# Side-chain swaps in a minibinder against a SiaC family protein

The starting design is a helical minibinder of 77 residues that lays its second helix across a SiaC family regulatory phosphoprotein domain-containing protein from Burkholderiales.

Target sequence: MQILRATRTAVTPEIVFSRAENKLLIDGECYPENPLPFFTPIVGALKAHLESHRPSQFDAHMRLQYVNSASTKGLQTIISVLNDAGSQGTNVNVYWTHDPEDDAMEELGQDLVEDFANVLLFRQPLAA

Starting binder sequence: NELSDEQQEEILNKVAGEDASLSAKLLFLVLIDMEPESKEEVEKLVRKFVSKLPEEEQNKSVELGKKMFDEIKKAQQ

Along that helix, binder Leu22, Leu26, Leu29 and Val30 cover a largely nonpolar surface, formed by target Leu4 and Ala6 on a strand and Pro41, Ile42, Ala45 and Ala48 on a helix. Binder Asp33 makes a salt bridge with target Arg19. On one flank, the binder's first helix meets target Met1; on the other, its third helix and the following loop lie against the target between Leu36 and Lys47.

All structures and changes in binding described here come from computation, not experiment. Each round alters the best design so far, called the reference, and is judged against it.

## Round 1: Lys25Gln

Binder Lys25, on the second helix, rests against target Met1 and Leu4. Swapping it for glutamine is predicted to strengthen binding, and the variant becomes the reference. Gln25 keeps both contacts and adds a hydrogen bond to the backbone of target Arg5, while binder Leu22 gains target Pro41 and Ile42. A few other contacts lapse, but the neutral amide probably suits this strand better than a long, charged side chain.

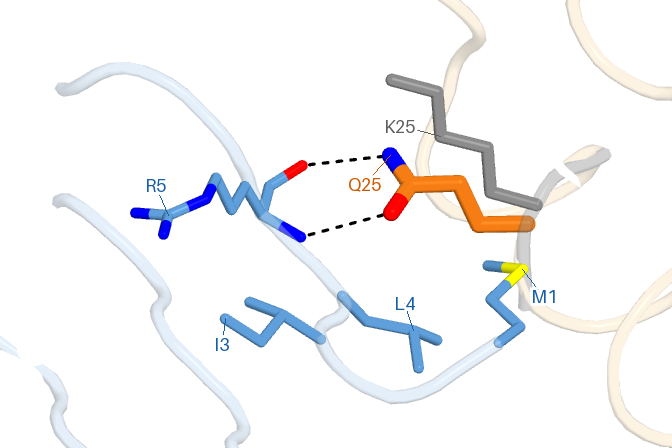
Lys25Gln beside target Met1, Ile3, Leu4 and Arg5, with the old side chain in gray, the new one in orange and target residues in blue. These views use one predicted model apiece and draw its polar contacts as dashes; the discussion ignores those that don't recur across predictions.

## Round 2: Phe28Tyr and Val30Thr

Two hydroxyl groups enter the second helix, where Phe28 touches target Met1 and Val30 grazes target Ala48. The pair is strongly disfavored by the calculation. No reliable bound arrangement emerges; burying polar groups may be costly here, although neither swap is tested alone.

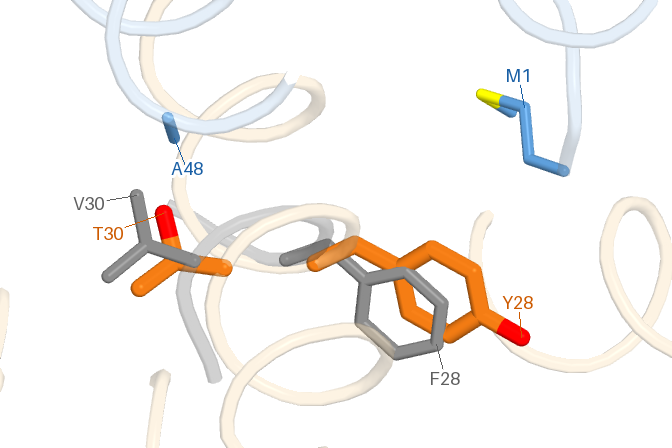
Phe28Tyr and Val30Thr with target Met1 and Ala48.

## Round 3: Leu22Asn and Leu26Phe

Binder Leu22 spans target Leu4, Ala6, Pro41 and Ile42, and binder Leu26, one turn along, covers target Pro41, Gly44 and Ala45. With asparagine and phenylalanine in their places, the design is expected to be a weaker binder. Phe26 reaches widely, as far as target Phe17, but Asn22 keeps only target Ala6, and binder Gln25 loses its hydrogen bond. The ring apparently cannot make up for the lost leucine packing, and may itself crowd the site.

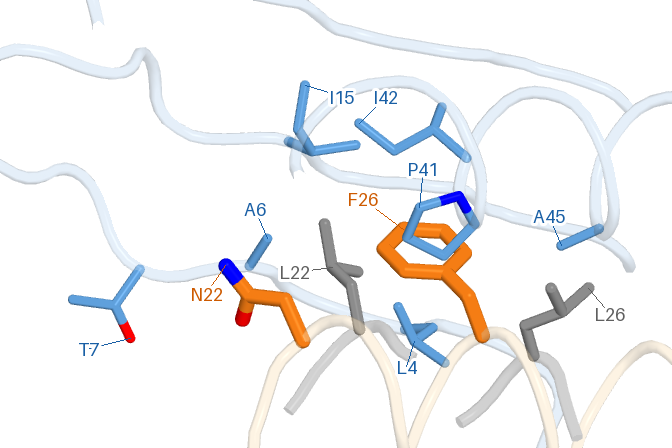
Leu22Asn and Leu26Phe among target Leu4, Ala6, Pro41, Ile42 and Ala45.

## Round 4: Gln25Lys and Leu53Lys

Lysine returns in place of Gln25, the partner of target Arg5, and also replaces loop residue Leu53, which lies on target Leu36, Pro37 and Thr40. The modelled interface deteriorates sharply. The backbone hydrogen bond disappears, and Lys53 finds no lasting partner. Reversing the first round presumably explains part of the loss, and removing a hydrophobic loop contact may add to it.

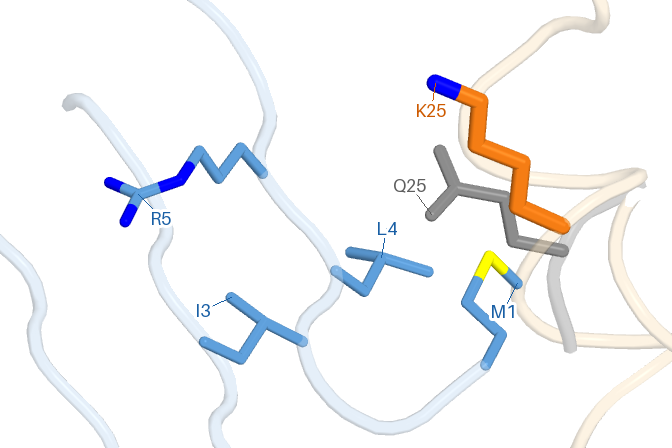
Gln25Lys next to target Met1, Ile3, Leu4 and Arg5.

## Round 5: Ser23Phe and Lys52Ala

This round enlarges Ser23, a second-helix residue that brushes target Pro37 and Pro41, and shortens Lys52, a loop residue against target Leu36. Together the swaps are predicted to destabilize the complex. Phe23 meets target Pro41 and Ala52 still reaches target Leu36, so the contacts offer no clear explanation.

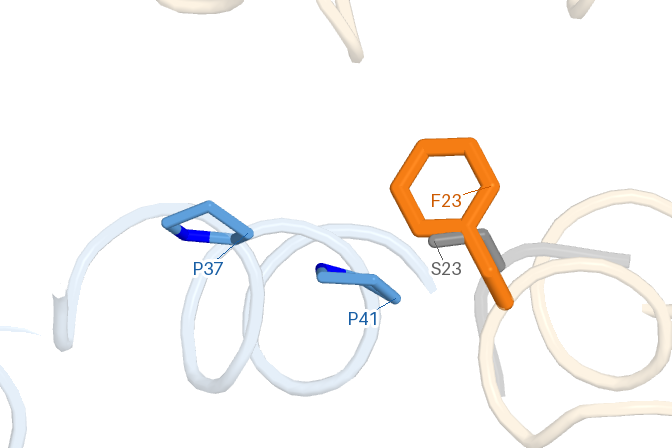
Ser23Phe near target Pro37 and Pro41.

## Round 6: Phe49Asn

On the binder's third helix, asparagine replaces Phe49, whose ring lies over target Gly44 and Ala48. The swap is predicted to weaken binding. Asn49 only skims target Thr40 and Gly44. Glycine and alanine leave a shallow patch on a helix, and covering this one probably takes a large nonpolar side chain.

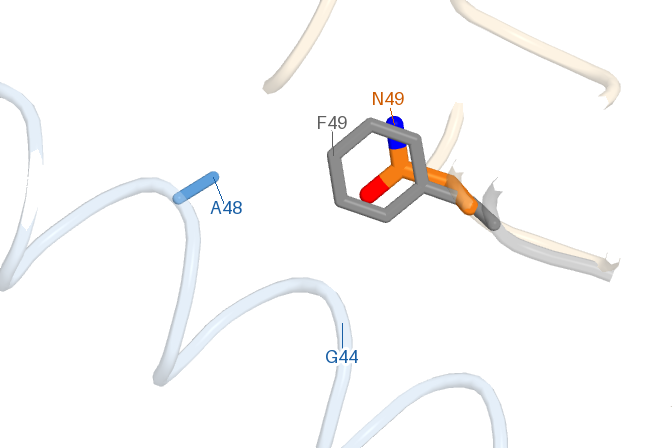
Phe49Asn opposite target Gly44 and Ala48.

## Round 7: Leu29Gln, Phe49Lys and Leu53Phe

Three hydrophobic binder residues change: Leu29, against target Leu4 and Arg19; Phe49, over target Gly44 and Ala48; and Leu53, on target Leu36, Pro37 and Thr40. The calculation heavily disfavors the combination and cannot place the binder with confidence. Making two nonpolar contacts polar is a plausible cause, consistent with the preceding round at position 49.

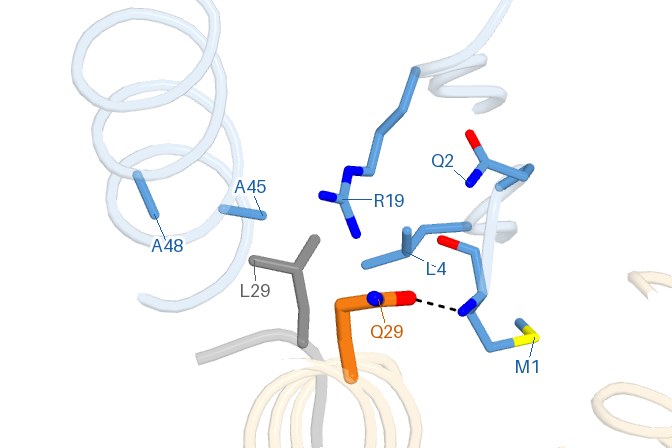
Leu29Gln with target Leu4, Arg19, Ala45 and Ala48.

## Round 8: Gln8Ile and Lys52Phe

Gln8, on the first helix, hydrogen-bonds to the backbone of target Met1, while Lys52 touches target Leu36. Making both hydrophobic is expected to give a much weaker binder. Isoleucine cannot form that bond and barely reaches target Gln2. Phe52 spreads over target Leu36, Pro37 and Thr40, but binder Leu53 loses the first two, suggesting that the ring merely displaces its neighbor.

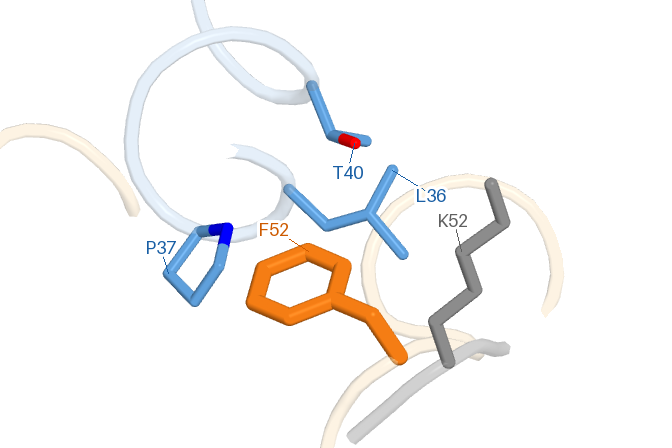
Lys52Phe with target Leu36, Pro37 and Thr40, the old binder superimposed on the new pose.

## Round 9: Gln8Arg and Leu29Glu

Charges replace binder Gln8, the partner of target Met1, and binder Leu29, which leans on target Leu4 and Arg19. These swaps are predicted to destabilize the complex severely, and no dependable pose results. Although glutamate could in principle pair with target Arg19, the cost of stripping water from a carboxylate in this nonpolar setting may be greater.

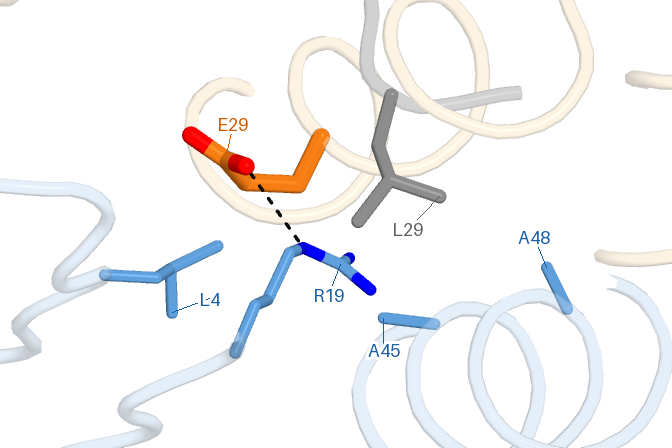
Leu29Glu amid target Leu4, Arg19, Ala45 and Ala48.

## Round 10: Gln8Ala and Gln25His

The two glutamines swapped here bond to the target backbone, Gln8 at Met1 and Gln25 at Arg5. Alanine and histidine in their places are predicted to weaken binding greatly. The binder's placement becomes uncertain, perhaps because alanine has no polar side chain and histidine lacks glutamine's reach and flexibility.

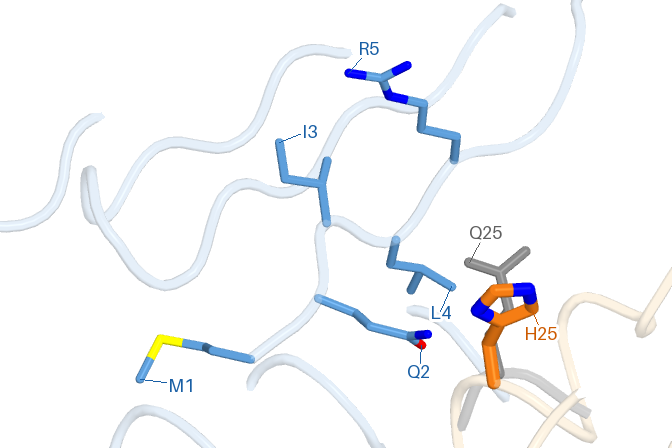
Gln25His alongside target Met1 through Arg5.

## Round 11: Asp5Asn, Leu29Pro and Val30Ile

Binder Asp5 lightly touches target Met1 and Gln2, Leu29 sits against target Leu4 and Arg19, and Val30 just reaches target Ala48. The triple swap is strongly disfavored by the calculation, leaving no trustworthy contacts to inspect. Proline is a natural suspect because it lacks the backbone amide hydrogen that a helix needs, but its effect is not isolated.

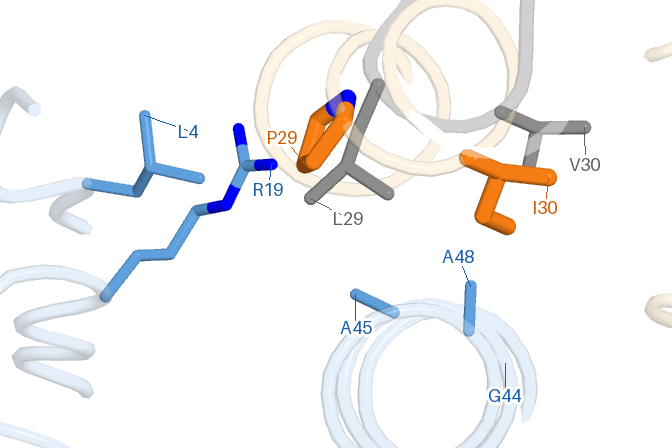
Leu29Pro and Val30Ile facing target Leu4, Arg19, Gly44, Ala45 and Ala48.

## Round 12: Leu12Met, Leu22Ile and Phe28Tyr

Binder Leu12 and Phe28 both contact target Met1, and binder Leu22 bridges the target's strand and helix. With a close chemical relative at each position, the design is expected to be a far weaker binder. It adopts no convincing pose, which hints that exact shape matters at one or more of these sites.

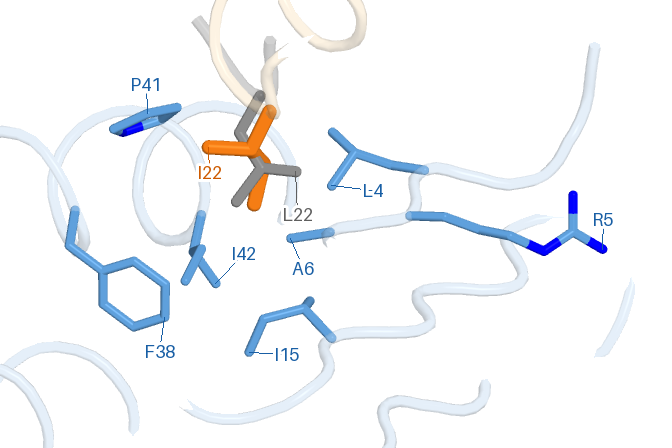
Leu22Ile among target Leu4, Ala6, Phe38, Pro41 and Ile42.

## Round 13: Leu22Val, Phe28Leu and Asp33Leu

Along the second helix, these swaps shorten the bridging Leu22, remove the Phe28 ring from target Met1, and replace Asp33, the partner of target Arg19. A large destabilization of the complex is predicted. The bound geometry is unresolved, but leucine cannot make the salt bridge, and the two smaller side chains may leave gaps.

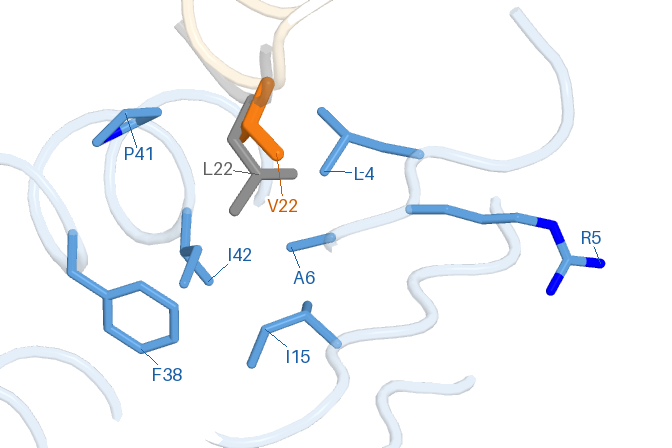
Leu22Val with target Leu4, Ala6, Phe38, Pro41 and Ile42.

## Round 14: Val50Tyr and Lys52Glu

The reference still carries only Lys25Gln. Tyrosine now replaces third-helix Val50, which scarcely touches target Thr40, and glutamate replaces Lys52, beside target Leu36. The modelled interface improves greatly, and both swaps are carried forward.

Tyr50 lies against target Thr40 and Pro41, and Glu52 keeps the contact with target Leu36. Binder Leu26 gains some packing as Leu22 loses some, and the Gln25 hydrogen bond lapses. The ring probably fills space that valine could not reach, while the charge reversal may improve the electrostatics; the two contributions cannot be separated.

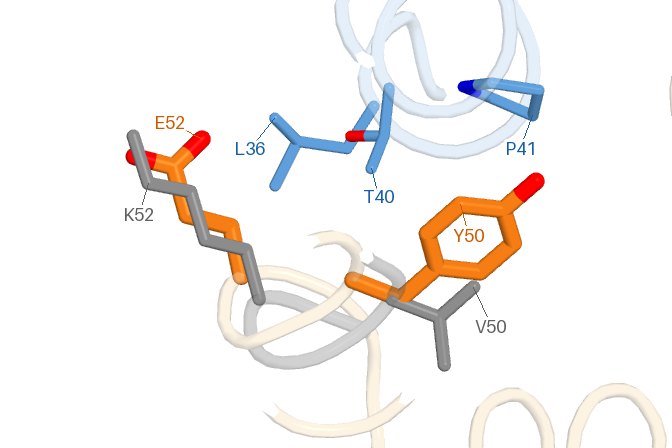
Val50Tyr and Lys52Glu beside target Leu36, Thr40 and Pro41.

## Round 15: Gln8Glu, Ser23Ile and Leu26Gly

In the new reference, binder Gln8 bonds to target Met1, Ser23 touches target Pro41, and Leu26 covers target Leu4, Pro41, Ile42 and Ala45. The three swaps are favored by the calculation and join the reference.

Glu8 keeps the backbone bond and also rests against target Met1, while Ile23 meets target Pro37. Gly26 makes only glancing contact, but binder Leu22 gains target Phe38, Pro41 and Ile42. Although glycine usually costs both packing and helix stability, here it may let its neighbors settle closer to the target.

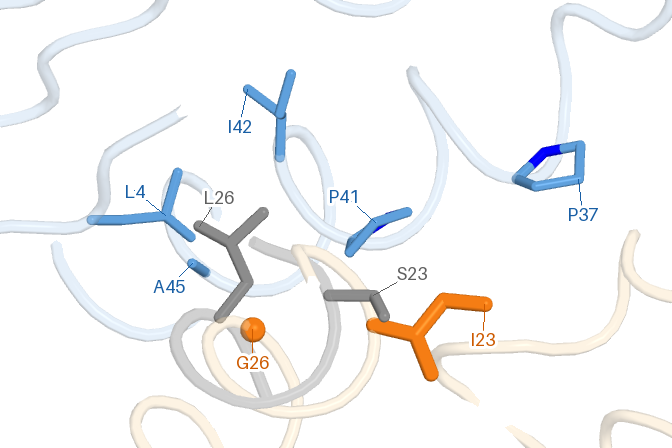
Leu26Gly and Ser23Ile with target Leu4, Pro37, Pro41, Ile42 and Ala45.

## Round 16: Phe28Ser and Val30Ala

Smaller residues replace binder Phe28, against target Met1, and binder Val30, now against target Gly44. The modelled interface deteriorates, so the reference stands. Ser28 has no stable contact, Ala30 only brushes the target helix, and binder Gln25 and Phe49 lose target Met1 and Ala48, respectively. The lost packing seems to outweigh a new salt bridge from binder Glu8 to target Arg19.

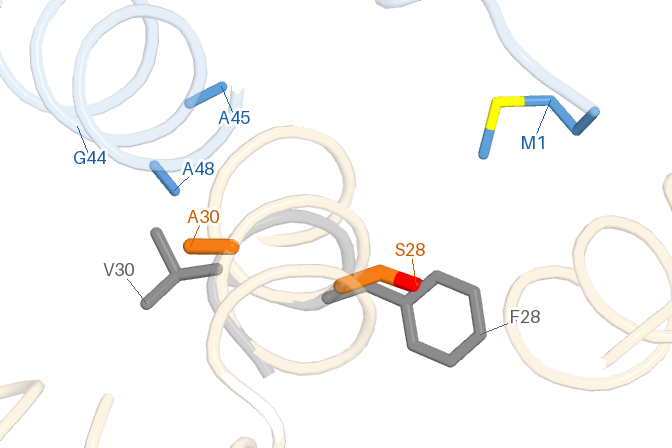
Phe28Ser and Val30Ala near target Met1, Gly44, Ala45 and Ala48.

## The resulting design and what the target wants

The best design is that of round 15, which carries Gln8Glu, Ser23Ile, Lys25Gln, Leu26Gly, Val50Tyr and Lys52Glu. It is expected to be a much stronger binder than the starting design, and its interface is modelled with confidence.

Final binder sequence: NELSDEQEEEILNKVAGEDASLIAQGLFLVLIDMEPESKEEVEKLVRKFYSELPEEEQNKSVELGKKMFDEIKKAQQ

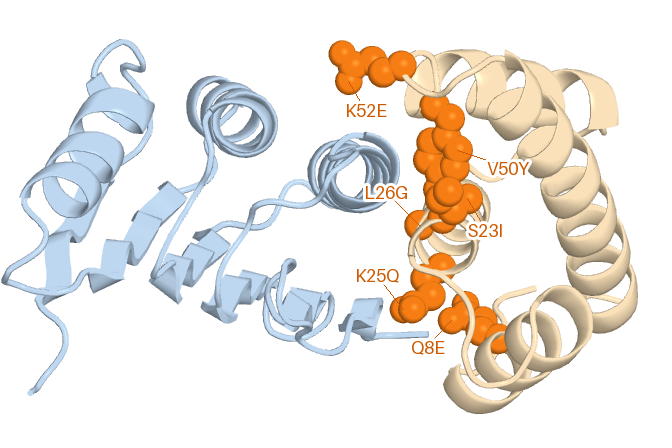
The final complex, with the target in pale blue, the binder in pale orange and side chains that differ from the start as orange spheres.

The predictions favor a closely fitted hydrophobic face. At its center, binder Leu22 and Leu29 span the target's strand and helix, and binder Phe28 covers target Met1. On the flank, binder Phe49 lies over target Gly44 and Ala48, Tyr50 over target Thr40 and Pro41, and Leu53 against target Leu36. More bulk is not always preferred, since the best design combines glycine at position 26 with isoleucine at 23.

Around this face, the predictions favor polar side chains: glutamate or glutamine at binder position 8 and glutamine at 25 for the target backbone, Asp33 opposite target Arg19, and Glu52 in company with Tyr50. Only the preferences for Gln25 and Phe49 rest on single swaps, so the others are less certain.

The disfavored variants suggest avoiding polar or charged replacements at binder positions 22, 29, 49 and 53, proline within the second helix, and a bulky residue at 52 that competes with Leu53. Even conservative swaps of binder Leu22, Phe28 or Val30 deserve caution, as every variant containing one is predicted to bind more weakly.